# Shaping a minibinder for an alphaproteobacterial metal-binding protein

The target, a metal-binding protein from Alphaproteobacteria: MAKVTLTVCTTCRRIAGGEPVAEEPRPGNRLLDALQASGLPDNVTVKPVECLSACTRGCSIALSGGPARWTYVYGDMDPDQHAQDIIDGVSAYAASQDGIVPWRERPEIFRKQSIARIPPQE

The starting design, an 89-residue minibinder: SKADRIAKVKARAARKFAQLIQEQQRLEAQMEMVDRIALAASGGKKLPKSQVLPSIQRQMSRIENKYDQADIKQRQSYANYKAQLAAIQ

In silico complex, binder last:
């Protein structure tokens, strides 16, 4: 099975009342922990990264899978509410050879919270 | 020249990808509006698609199908792009 990387931004903060929330662990670290404790497919690796644009769309994640797959970036992920939806969406992505998943089979958060879609790169 | 032909292939693909991305963005906005209509029809309660009015279900399905067709066209455009590059070598 071709590998999939689920990249999680660990520097993102949530916004409440127009201000970044000072919380520890950061939402991305909490999301990373929740995803690593979960039943992700064997071909999915979860990786932390720093994200320079996180304060307005945190938490952000990216799905990538080598030169044959489209890459997707999503924002506004909630570590308390969205972990299972992310697992479902990543599982569908990992089962797709080029990463394209029918829209009706995507979780709502992947349909509504998309930041970017990147064609495969050779 | 070979370089000129490669540049033309890349430019054509970029225009097609941009057109399809714009189409998908329009479809996303249409679904957002249909979601608002469905919410209003249920008195502010979010219902799963199977429980919304049949006319709203049909609108949702039309948008979903068009979105999936745009994904298919993206896949086709990428395959055409790769074949055209390979033919220049």
């Amino acid at each position: 099975m071709a590998k999939v990387t689920l990249t999680v931004c660990t520097t993102c903060r949530r916004i409440a009342g127009g201000e970044p929330v000072a919380e520890e662990p950061r939402p991305g670290n909490r999301l990373l922990d929740a995803l690593q404790a979960s039943g992700l497919p064997d071909n999915v690796t979860v990786k932390p990264v720093e994200c320079l644009s996180a304060c307005t769309r945190g938490c952000s994640i990216a799905l990538s899978g080598g030169p044959a797959r489209w890459t997707y970036v999503y924002g506004d992920m909630d570590p308390d509410q969205h972990a299972q939806d992310i697992i479902d969406g990543v599982s569908a992505y990992a089962a797709s050879q080029d990463g394209i998943v029918p829209w009706r089979e995507r979780p709502e958060i992947f349909r509504k919270q998309s930041i970017a879609r990147i064609p495969p790169q050779e | 020249s070979k370089a000129d032909r490669i540049a033309k292939v890349k430019a054509r693909a970029a225009r097609k990808f941009a057109q399809l991305i714009q189409e998908q963005q329009r479809l996303e906005a249409q679904m957002e509006m249909v979601d608002r209509i469905a919410l209003a029809a249920s008195g502010g309660k979010k219902l799963p698609k199977s429980q919304v009015l049949p006319s709203i279900q049909r609108q949702m399905s039309r948008i979903e199908n068009k979105y999936d067709q745009a994904d298919i066209k993206q896949r086709q455009s990428y395959a055409n792009y790769k074949a055209q590059l390979a033919a220049i070598q």

The target's site combines nonpolar side chains, including Trp70, Ile100 and Trp103, with charged ones and a strand running from Ile115 to Arg117. The binder faces it with two helices and a loop. Every structure and binding change here comes from computer prediction, with nothing measured in a laboratory. Each variant is made from the best design so far and compared with it, and its replacements carry forward only if it scores above that design.

## Around the target's Trp103 and Ile100

The binder's Tyr67, in helix 2, rests against the target's Trp103. What does Tyr67Ile do?

Computed binding goes down, and the complex cannot be modelled reliably. Isoleucine is nonpolar, but its short, branched side chain probably cannot cover a tryptophan as a broad aromatic ring does.

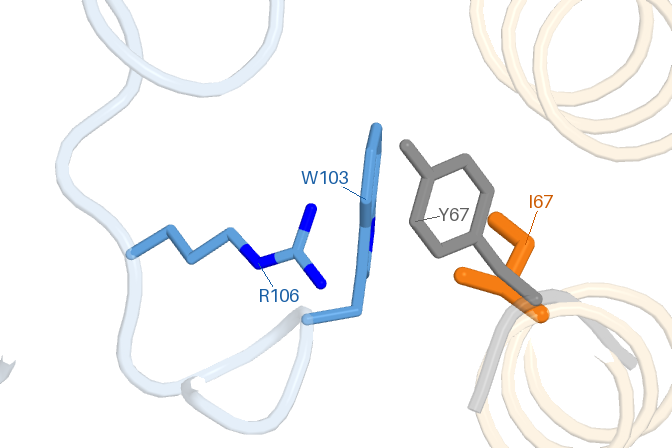
Tyr67Ile beside the target's Trp103 and Arg106, with the old side chain gray, the new one orange and target residues blue. The close-ups each come from a single predicted structure, whose polar contacts are dashed; the description keeps to bonds found in a majority of the models.

Farther along helix 2, Arg75 forms a salt bridge with the target's Asp98 and lies against Ile100. How does Arg75Pro fare?

It scores far below the starting design, with no dependable placement. Proline removes the charge and lacks the backbone NH needed for helical hydrogen bonding, so both the contact and the helix may suffer.

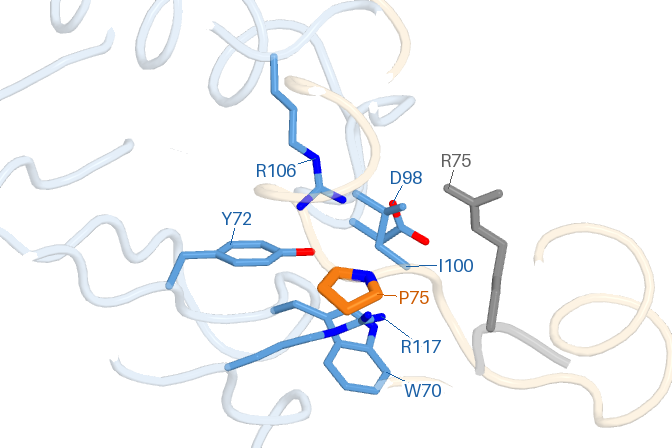
Arg75Pro, laid onto the earlier design's pose, near the target's Asp98 and Ile100.

The binder's Met31 and Glu64 both touch the target's Trp103, while its Asn65 grazes target Arg104. What follows from Met31Val, Glu64Tyr and Asn65Trp together?

The variant scores below the start, and its new contacts are uncertain. Shortening one side chain and enlarging the others could spoil the fit around Trp103, but no single replacement can be blamed.

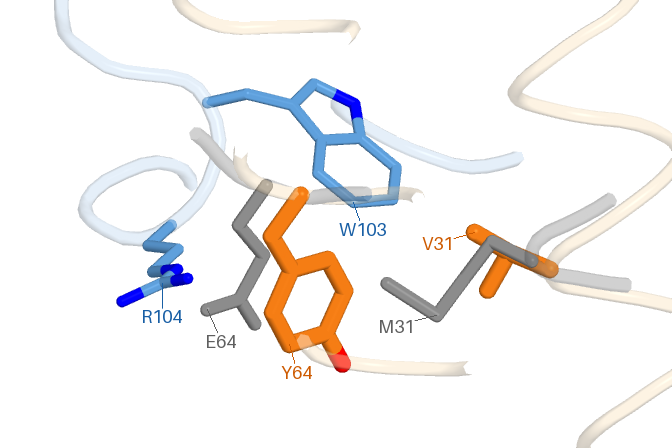
Glu64Tyr and Met31Val with the target's Trp103 and Arg104.

On helix 2, Gln74 meets the target's Trp70, Arg75 its Asp98 and Ile100, and Tyr78 its Pro120. What happens with Gln74Pro, Arg75Glu and Tyr78Pro?

Computed binding drops, and no trustworthy arrangement emerges. The prolines may distort the helix and the glutamate may repel Asp98, though these effects cannot be separated.

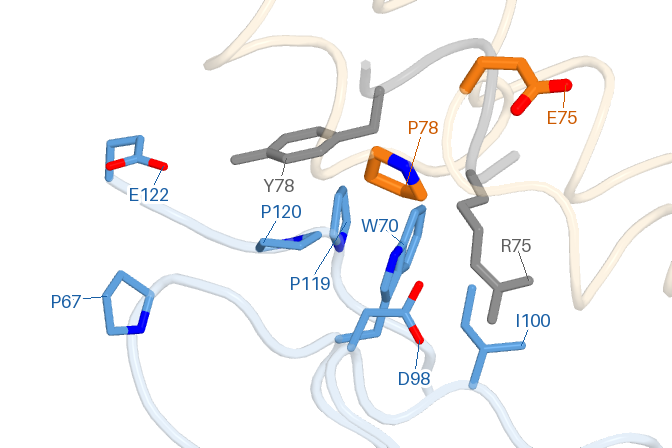
Arg75Glu and Tyr78Pro, laid onto the earlier design's pose, near the target's Asp98, Ile100 and Pro120.

Glu64Gln removes the charge from a binder side chain lying against the target's Trp103, while nearly preserving its shape. Where does it score?

It falls below the start, leaving the binding geometry unresolved. The Trp103 contact alone does not explain this, but attraction between the glutamate and nearby target Arg104 might.

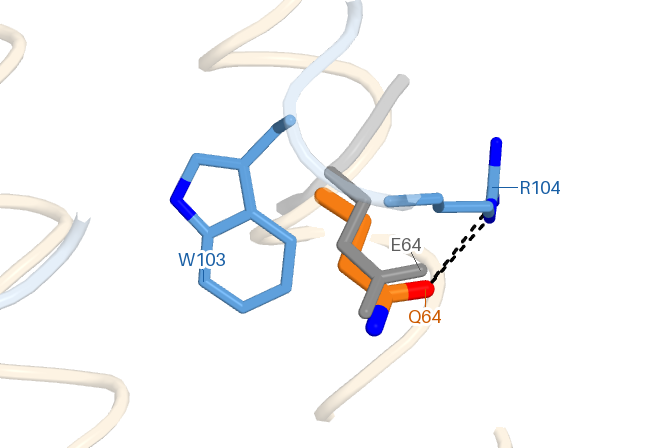
Glu64Gln with the target's Trp103 and Arg104.

Next door, the binder's Asn65 only brushes the target's Arg104. What is the effect of Asn65Ala?

Computed binding is about the same. Alanine makes no lasting contact with the target, which suggests that the asparagine contributes little.

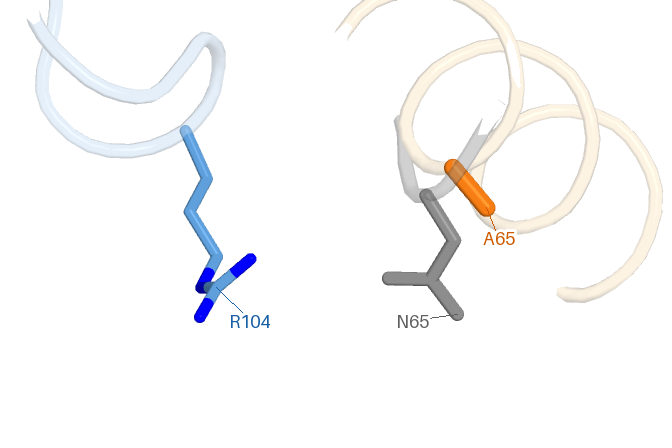
Asn65Ala near the target's Arg104.

What about Glu64Arg, which gives the binder a longer, positive side chain where glutamate touches the target's Trp103?

This variant scores below the start and has no reliable bound model. Arginine may repel the target's Arg104. Every variant lacking the acid at position 64 has scored lower, consistent with a preference for negative charge.

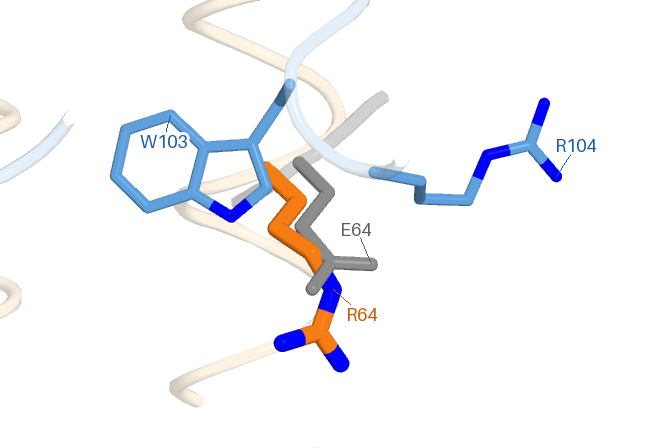
Glu64Arg with the target's Trp103 and Arg104.

## The binder's loop and the far end of helix 2

The binder's Asn65 skims target Arg104, its Gln74 leans on target Trp70, and its Lys82 forms a salt bridge with target Glu122. How do Asn65Thr, Gln74Glu and Lys82Asn combine?

They score roughly level with the start. Thr65 hydrogen-bonds to Arg104, and Glu74 keeps Trp70 while pairing with target Arg117. However, Asn82 hardly reaches Glu122, and the binder's Phe17 leaves Trp70. Gains and losses may cancel.

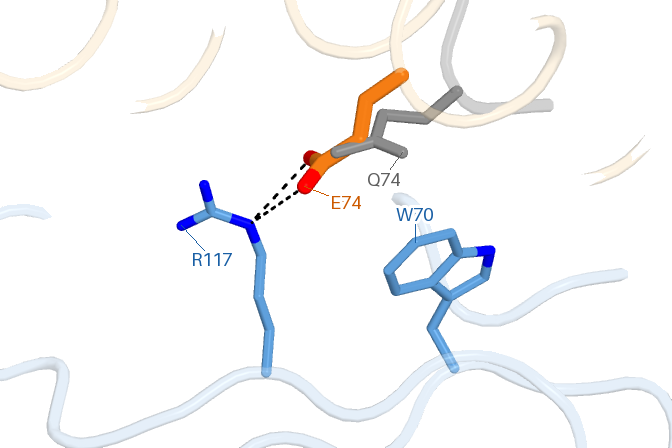
Gln74Glu with the target's Trp70 and Arg117.

In the binder's loop, Lys46 pairs with the target's Glu108. On helix 2, Ile63 has no regular partner and Tyr78 touches target Pro120. What do Lys46Arg, Ile63Tyr and Tyr78Met do?

Computed binding hardly moves. Arg46 only grazes Glu108, Tyr63 finds no steady contact, and Met78 still covers Pro120. Methionine plausibly supplies enough nonpolar surface to stand in for the ring.

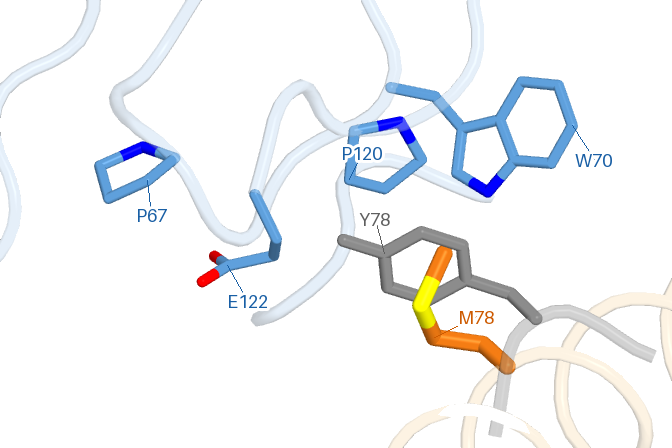
Tyr78Met among the target's Pro67, Trp70, Pro120 and Glu122.

Lys46Asn puts a short, neutral side chain in place of the binder's salt-bridge partner for target Glu108. Which way, if any, does computed binding move?

It stays essentially unchanged. Asn46 has no persistent contact, and the binder's Lys49 now sits near the like-charged target Arg104. The loop's salt bridge seems dispensable, as exposed ion pairs often are.

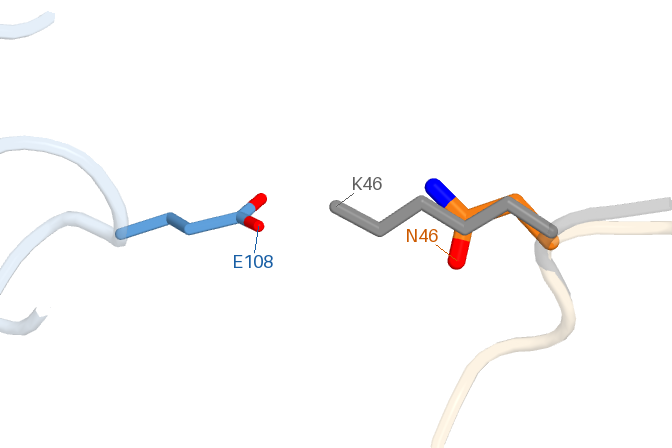
Lys46Asn near the target's Glu108.

How does Lys46Tyr compare, with an aromatic ring replacing the same partner of target Glu108?

It scores below the start, and the binder's placement becomes uncertain. Since asparagine is tolerated, lost charge is an insufficient explanation. The bulky ring may suit the loop poorly.

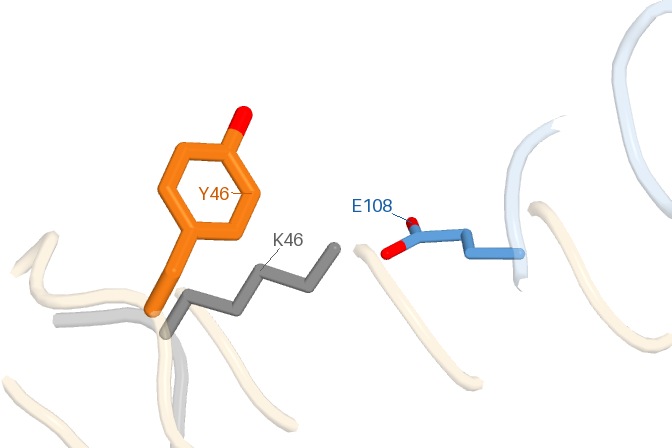
Lys46Tyr near the target's Glu108.

## The target's Arg117 strand and its surroundings

Ile21, on the binder's helix 1, makes no consistent contact with the target. What comes of Ile21Asn?

Computed binding goes up, making this the best design so far. Asn21 hydrogen-bonds to the target's Arg117, so a polar amide apparently uses a partner that isoleucine cannot. The binder's Gln74 also gains contacts with target Tyr72 and Ile100, and its Asp71 takes over from Asp68 in bonding to the backbone of target Trp103. Asn21 carries forward.

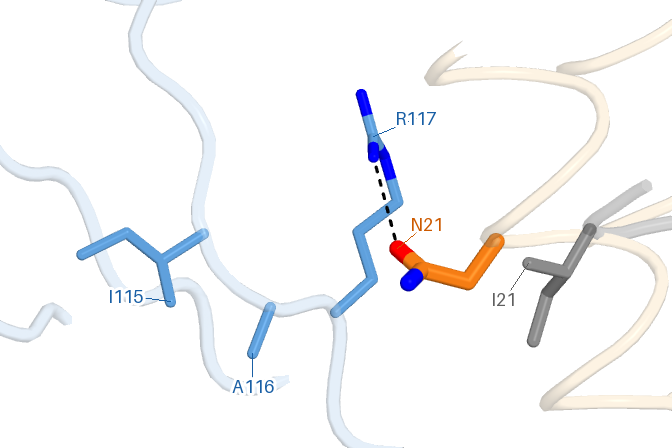
Ile21Asn beside the target's Ile115, Ala116 and Arg117.

The binder's Arg75 now pairs with target Asp98 and both touches Ile100 and hydrogen-bonds to its backbone. What does Arg75Leu do?

The variant scores below the Asn21 design, without a well-defined complex. Leucine suits helices and nonpolar neighbours, so the likely cost is the loss of arginine's polar interactions.

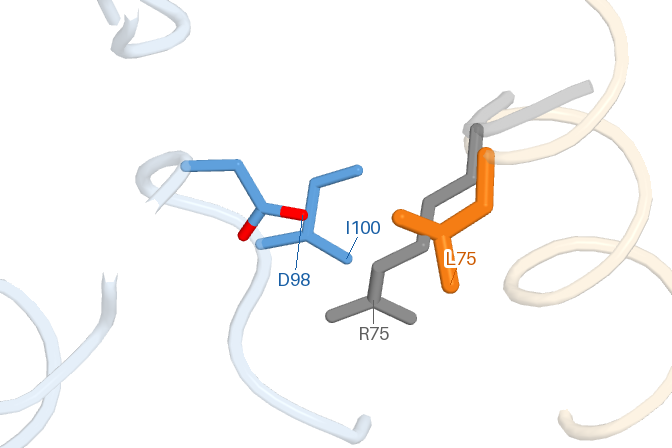
Arg75Leu with the target's Asp98 and Ile100.

The binder's Gln74 lies against the target's Trp70 and Ile100 and hydrogen-bonds to its Tyr72. Where does Gln74Phe land?

It scores far above the best design so far and is kept alongside Asn21. Phe74 settles against target Trp70 and Arg117. An aromatic face suits both a tryptophan ring and arginine's flat, positive tip, which probably outweighs the lost hydrogen bond. Helix 1 may help too: its Asn21 and Glu28 gain hydrogen bonds to the target backbone at Arg117 and Ser114 respectively, although helix 2 gives up backbone bonds from Asp71 and Arg75.

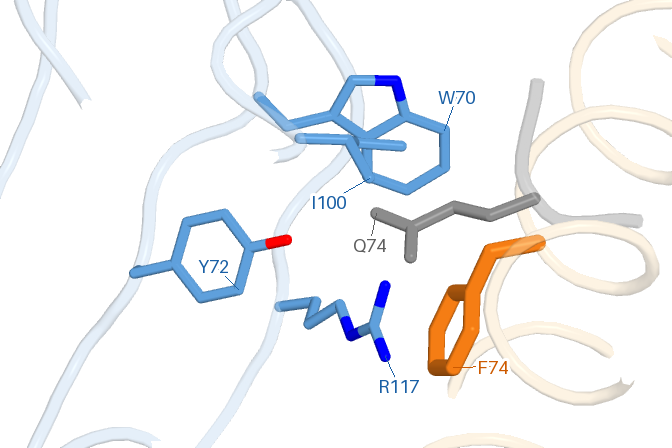
Gln74Phe among the target's Trp70, Tyr72, Ile100 and Arg117.

The binder's Glu28 lies along target residues Arg111 to Ser114, hydrogen-bonding to Gln113 and Ser114. Its Asp35 pairs with target Lys112, and its Lys82 with target Glu122. What results from Glu28Asn, Asp35Glu and Lys82Ala?

Computed binding goes down sharply. Asn28 holds Lys112 and Ser114 but loses Arg111 and Gln113, Glu35 keeps its salt bridge, and Ala82 lets go of Glu122. The binder's Tyr67 and Tyr78 also lose hydrogen bonds. Shorter reach at 28 and lost charge at 82 are both possible causes, but neither is isolated.

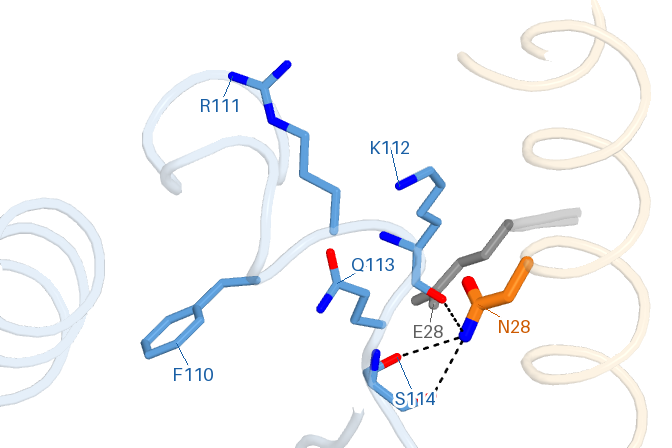
Glu28Asn along the target's Phe110 to Ser114.

The binder's Gln24 hydrogen-bonds to target Arg117, which its Ala70 just brushes, and its Glu28 follows the target's Arg111 to Ser114. How do Gln24Glu, Glu28His and Ala70Leu fare?

Together they score above the Phe74 design, and all three carry forward. Glu24 forms salt bridges with target Arg106 and Arg117 and hydrogen-bonds to Ser114. His28 retains contacts with target Lys112 and Ser114, while Leu70 scarcely meets Arg117. The binder's Glu32 and Asp35 also no longer sit close to the like-charged target Glu108. Placing an acid between arginines is an appealing explanation, but the credit belongs to the set.

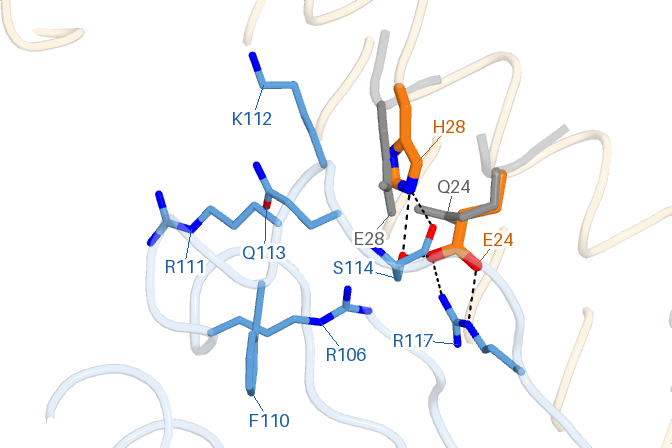
Glu28His and Gln24Glu with the target's Arg106, Lys112, Ser114 and Arg117.

Arg75Lys keeps a positive charge where the binder pairs with target Asp98 and touches Ile100. What happens to computed binding?

It goes down. Lys75 still meets Ile100 but forms no salt bridge with Asp98. Charge alone seems insufficient, and arginine's longer reach and forked hydrogen-bonding tip probably matter.

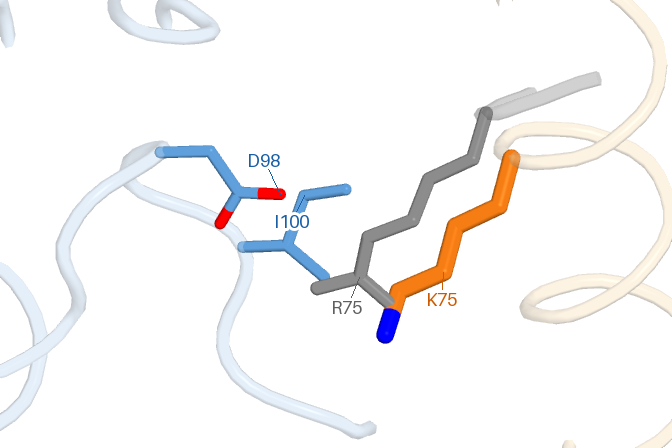
Arg75Lys with the target's Asp98 and Ile100.

## The whole interface

The best design overall carries Ile21Asn, Gln24Glu, Glu28His, Ala70Leu and Gln74Phe. It scores far above the start, and its interface is predicted with confidence.

Its sequence: SKADRIAKVKARAARKFAQLNQEEQRLHAQMEMVDRIALAASGGKKLPKSQVLPSIQRQMSRIENKYDQLDIKFRQSYANYKAQLAAIQ

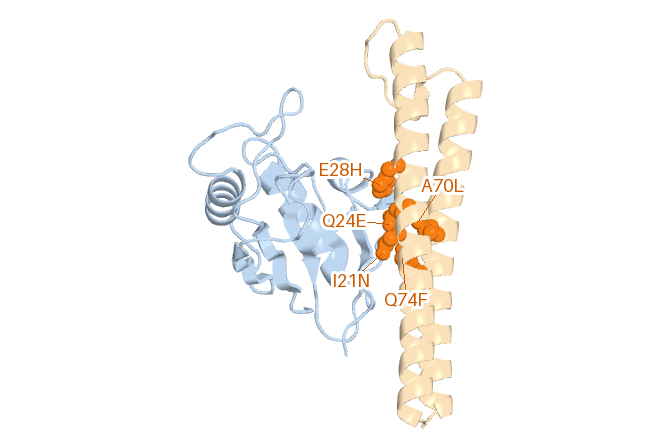
The final complex, with the target pale blue, the binder pale orange and side chains that differ from the start as orange spheres.

On the binder's helix 2, the predictions favor aromatic rings against the target's tryptophans: phenylalanine at 74 for Trp70 and nearby Arg117, and tyrosine at 67 for Trp103. They also favor arginine at 75, reaching target Asp98, and glutamate at 64, which pairs with target Arg104 in the final model.

On helix 1, they favor polar side chains along the target's Ser114 to Arg117. Asparagine at 21 has support on its own, whereas glutamate at 24 and histidine at 28 are supported only together with leucine at 70.

Binder positions 65 and 46 are more forgiving, accepting alanine and asparagine respectively. The predictions argue against tyrosine at 46, proline within helix 2, the combination of Asn28, Glu35 and Ala82, and even conservative-looking replacements of Glu64 or Arg75.